Designing a minibinder against a Flavobacterium DUF4488 protein

A site built mostly from β-strands and loops mixes greasy side chains with backbone groups and charges, so a binder must exclude water while replacing the hydrogen bonds that water supplies. Here a 63-residue minibinder meets that problem on a DUF4488 domain-containing protein from Flavobacterium. All structures and binding effects below are computed, not measured.

Target sequence: MKKNIPFLLLFFICSVLPPINAQSNIKNKTNLLEGIWLFKGQKTSDKPEMGFVPMNTGVLKIISSDGKFTNFTPNPYKIIIGTDGIGHIESDSIYIESVKHSVIPSLIGKDNRLIYKLRDNFLYLKFFLEKNALNQDVNIWIEEVWEKAQMPHQYFSETIK

Starting binder: MDETIEEIIEELKKIMGDNGKKQIKQLIEQNLSDEQLKIVLSIILEAVKSGPKKDPSFIFFMR

Each candidate makes swaps in the current lead, initially the starting binder. Residues belong to the binder unless labelled as the target's.

1. With N31P and E46L, the prediction is that the binder may well bind more avidly. Both old side chains only graze the target. Now loop residue P31 rests against target S64 and D66, and L46 in helix 3 covers target P152 and Y155. This closer fit plausibly outweighs some lost contacts at Q23, Q26 and Q30. Both swaps carry forward.

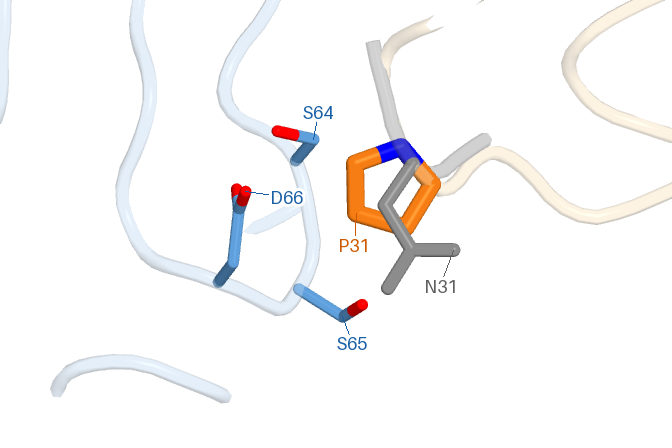
N31P beside target S64, S65 and D66, with the old side chain gray, the new one orange and target residues blue. Dashes in these pictures mark polar contacts in a single prediction; some don't hold up in repeat predictions, and the text doesn't count them.

2. For G51N with R63N, predicted affinity is down. The terminal R63 forms salt bridges with target E97 and E144, whereas the shorter, neutral N63 retains only contact with target F127. The pose also shifts. Since position 51 contributes little contact in either form, losing arginine is the likelier cause. The current lead stays.

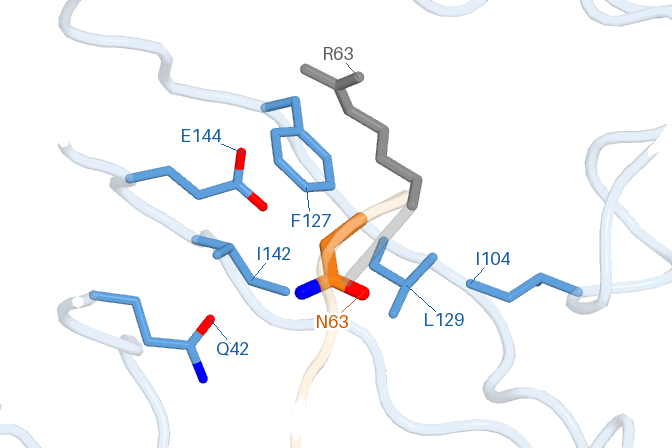
R63N near target F127, I142 and E144, with the old binder laid onto the new pose.

3. As a result of L32A and A47L, modelled affinity decreases sharply. A32 gives up leucine's light contact with target I36, I62 and S64. In helix 3, L47 reaches target G58 as well as P74, and the binder shifts position. Either the trimmed loop side chain or the added bulk could be responsible, and neither is kept.

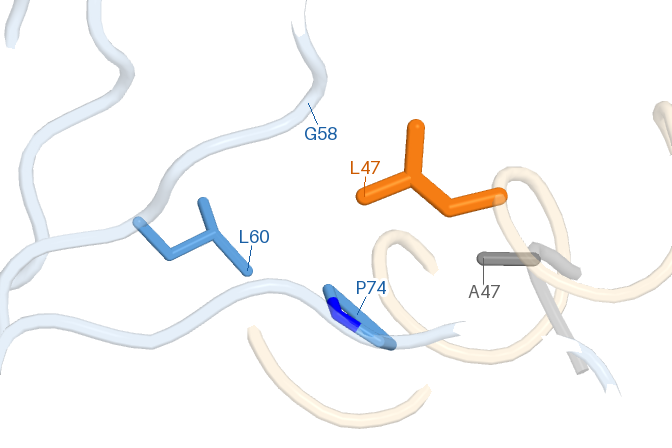
A47L beside target G58, L60 and P74.

4. With M16K, L46Q and S57Q, the candidate is predicted to rank below the current lead. Position 16 in helix 1 trades packing against target K78 for a hydrogen bond to the backbone of target N75. Q46 lets go of target P152 and Y155, while position 57 stays unengaged. Lost nonpolar contact may explain the decline.

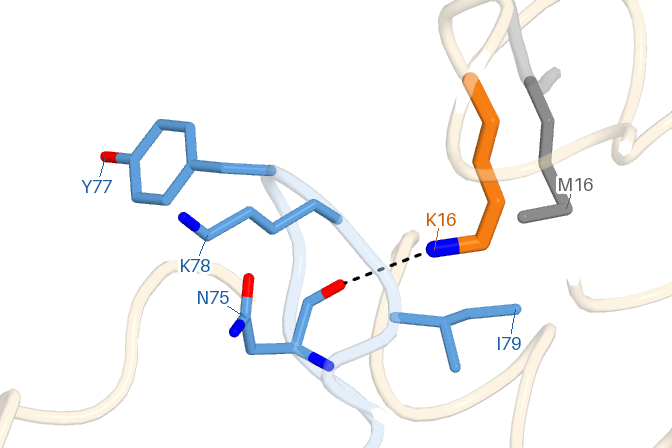
M16K among target N75, Y77, K78 and I79.

5. With E3M, I59G and F60P, the binder is expected to bind more avidly. In the tail, F60 leans on target L134, whereas P60 meets target N132 and forms a backbone hydrogen bond with target A133. Neighbouring F61 gains target V138 and I140. M3 and G59 have no lasting contacts, but flexible glycine beside rigid proline may help the tail settle. All three swaps carry forward.

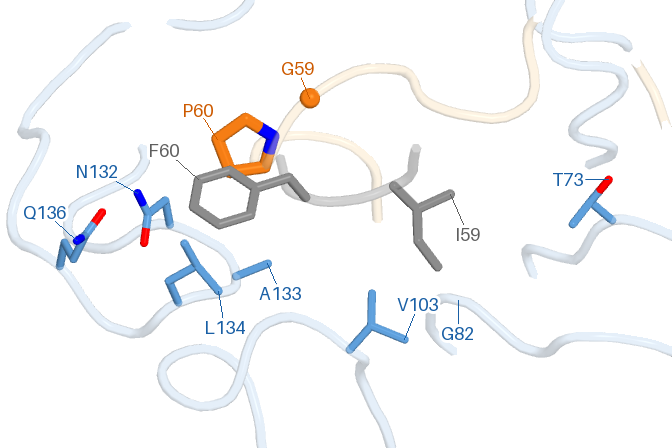
F60P and I59G near target V103, N132, A133 and L134.

6. For A47I with M62I, predicted affinity is up. I47 adds target G58 to its contact with target P74, and I62 keeps target F39 while exchanging target V59 for M55. Helix 1 also gains contact with target P76 and Y77. Leucine at 47 reaches the same partners in candidate 3, so side-chain shape or the accompanying swaps presumably make the difference. This becomes the current lead.

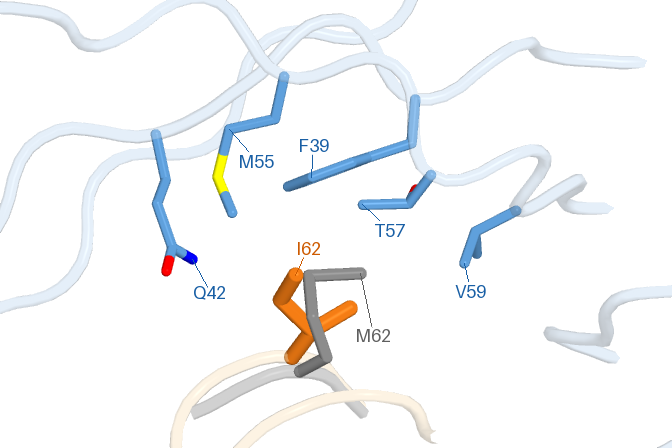
M62I beside target F39, M55 and V59.

7. After I43Y and K49Q, computed affinity holds about steady. In helix 3, Y43 preserves isoleucine's contacts with target L38, L60 and P152, adding target A149 and a hydrogen bond to the backbone of target Q150. Position 49 remains unengaged. Q30 loses its bond to the backbone of target K68, perhaps offsetting the gains. Neither swap is adopted.

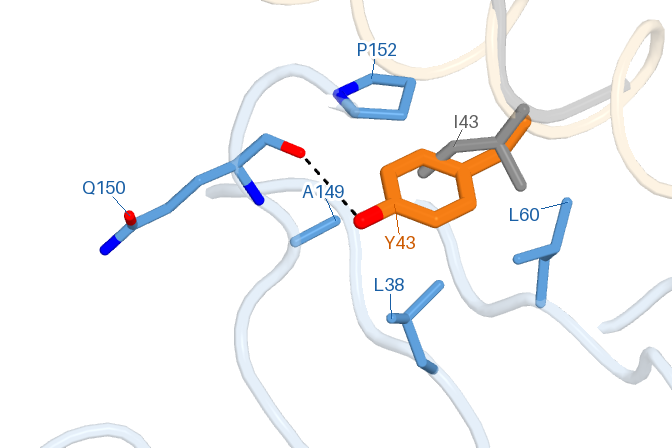
I43Y among target L38, L60, A149, Q150 and P152.

8. With Q36D, S50T and F58E, the candidate is predicted to rank alongside the current lead. Position 36 still touches target I36, and position 50 stays free. E58, however, abandons phenylalanine's broad contact with a patch including target V59, F72, I80 and V103. The contacts do not explain why this costs so little. The current lead is retained.

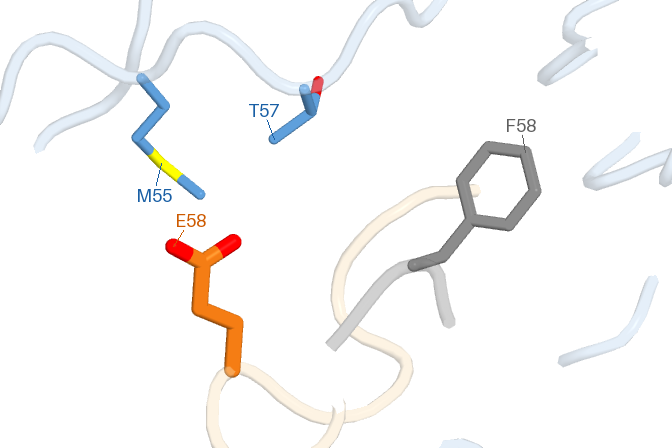
F58E near target M55 and T57, with the old binder laid onto the new pose.

9. With I8L, I43Y and F58E, the modelled binder may well bind just as before. Position 8 in helix 1 lies off the interface. Y43 again bonds to the backbone of target Q150, and E58 again leaves its patch, suggesting that the ring at 58 is dispensable in these combinations. Nothing carries forward.

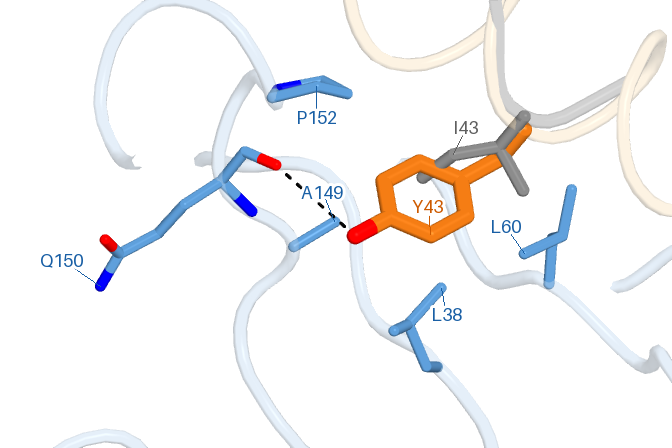
I43Y with target L38, L60, A149, Q150 and P152 around it.

10. For I24F with R63L, predicted affinity drops. F24 in helix 2 touches target I79 as isoleucine does, though nearby Q23 loses its hydrogen bond to that residue's backbone. L63 preserves packing against target L107 and F127 but cannot form salt bridges with target E97 and E144. Nonpolar contact alone seems insufficient here, and both swaps are discarded.

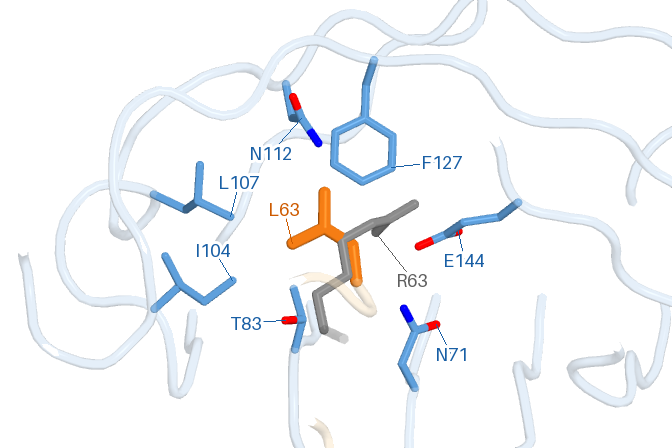
R63L among target N71, L107, F127 and E144.

11. As a result of D2N, Q30M and G51M, computed affinity decreases. Loop residue Q30 hydrogen-bonds to target S64, T70 and the K68 backbone. Methionine packs against target I62 and T70 but lacks the amide for those bonds, which probably accounts for the loss. N2 has no stable partner, and M51 merely brushes target P74. None is kept.

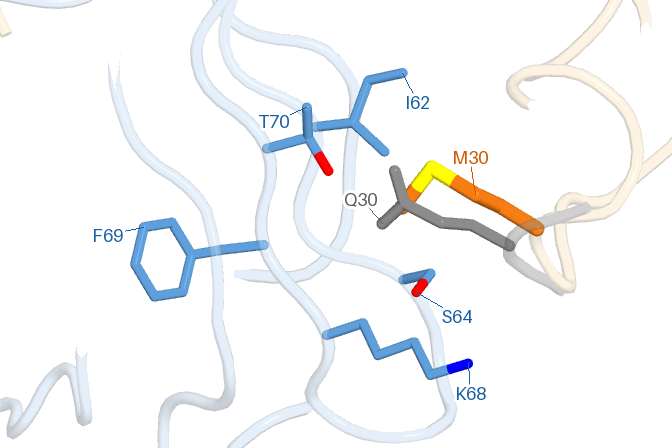
Q30M beside target I62, S64, K68 and T70.

12. With L27M and I39P, the predicted ranking falls far below the current lead. L27 in helix 2 ordinarily covers target I62, T70 and F72, while I39 meets target I36 and A149 through M151. The candidate cannot be placed reliably, so its contacts are unknown. Proline lacks a backbone NH and may disrupt helix 3, although L27M could contribute.

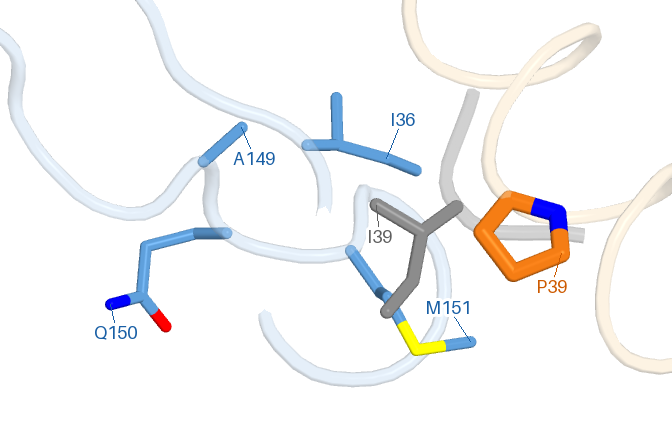
I39P with target I36, A149, Q150 and M151.

13. With I24L, V40M and F58Q, the binder is expected to bind less avidly. L24 loses target I79, Q58 leaves phenylalanine's patch, and the longer M40 in helix 3 trades target I36 for T70 and I81. The pose moves and helix 1 sheds contacts. Since F58E is tolerated, the swaps at 24 and 40 are the stronger suspects. The current lead stands.

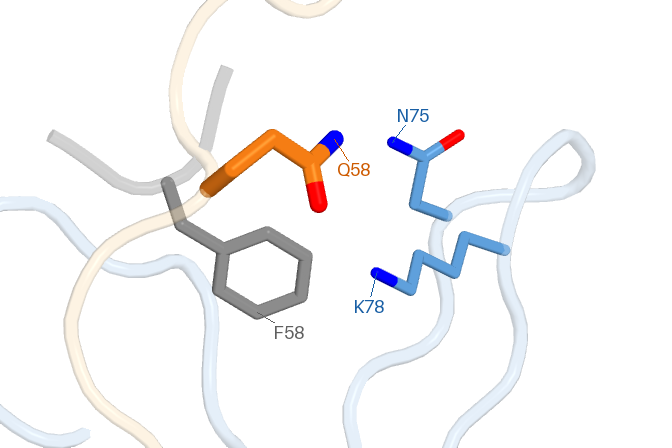
F58Q near target N75 and K78, with the old binder laid onto the new pose.

14. For L32E, L46H and F58Y together, predicted affinity is down steeply. Position 32 loses target I62 and, despite a hydrogen bond to target S65, brings a negative charge close to target E34 and D66. H46 loses target P152, and Y58 finds no stable partner. Repulsion plausibly compounds the lost packing, and the swaps are dropped.

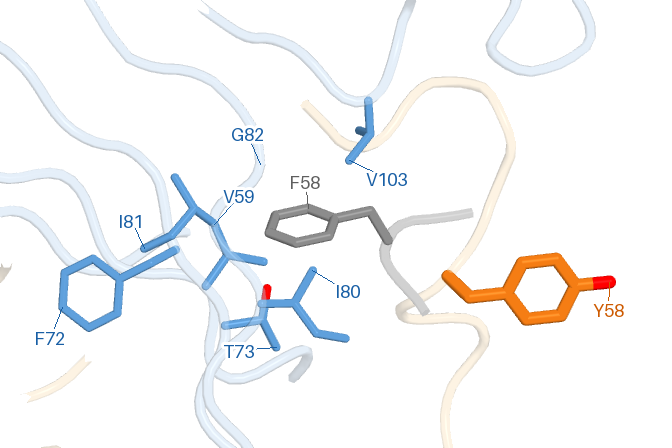
F58Y with target V59, F72, I80 and V103.

15. As a result of V40I and R63K, modelled affinity decreases. I40 retains valine's partners, target I36, I62 and F72. K63 keeps the salt bridge to target E97 but loses target E144 and L107. Arginine's broad guanidinium group may span the acids better than lysine's compact amine, though V40I could share the blame. The current lead remains.

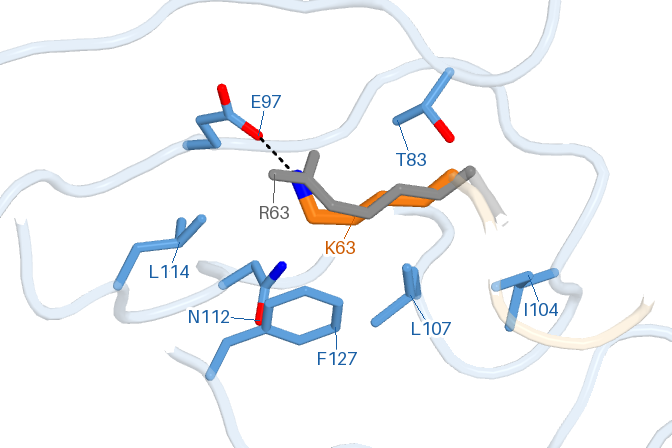
R63K among target T83, E97, L107 and F127.

16. With L27N and P60F, the candidate is predicted to rank below the current lead. Polar N27 touches target I81 in place of target I62, T70 and F72. The restored F60 finds new partners, including target M50, V53 and M55, but forfeits the backbone bond to target A133. Either loss could outweigh the added packing, and neither swap is kept.

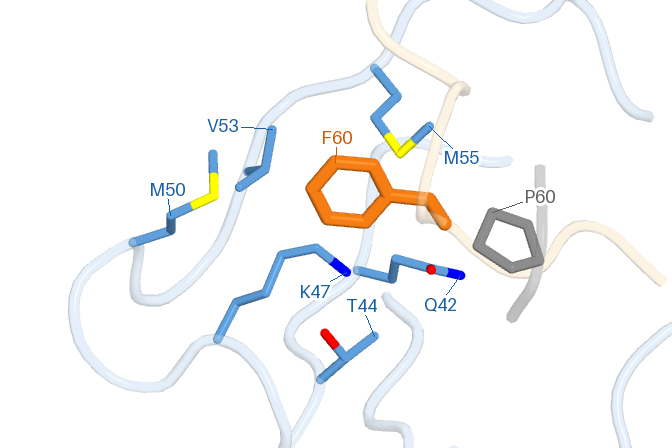
P60F near target Q42, K47, M50, V53 and M55, with the old binder laid onto the new pose.

The best design is candidate 6, carrying E3M, N31P, E46L, A47I, I59G, F60P and M62I. It is predicted to rank far above the start, with a confidently modelled interface.

Final binder: MDMTIEEIIEELKKIMGDNGKKQIKQLIEQPLSDEQLKIVLSIILLIVKSGPKKDPSFGPFIR

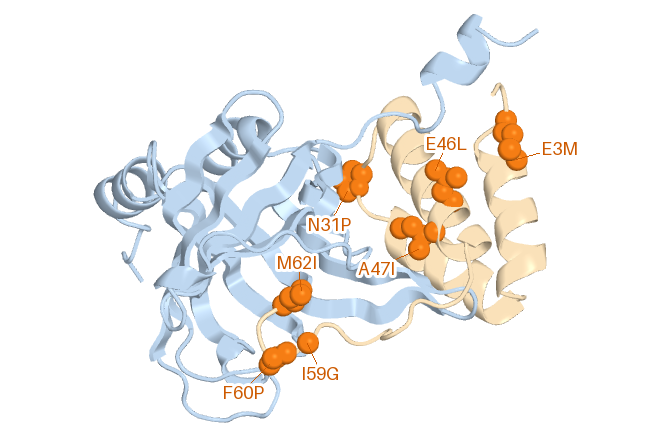
The final complex, with the target pale blue, the binder pale orange and side chains that differ from the start as orange spheres.

The predictions favor a nonpolar helical face supported by specific polar contacts, although no swap is tested alone. M16 and I24 lie against target I79, L27 and V40 cover target I62 and F72, and I39, I43 and L46 line target A149 through P152. I47 extends this face to target G58 and P74. The loop after helix 2 appears to want a hydrogen-bonding glutamine at 30, followed by proline and leucine.

In the tail, the predictions favor G59 and P60, hydrophobic residues at 61 and 62, and arginine at 63 to pair with target E97 and E144. Position 43 can accept tyrosine, and F58 seems less essential than its contacts suggest. The changes to avoid are proline within helix 3, an acid or a small side chain at 32, polar replacements at 16, 27 or 46, and the loss of Q30 or R63.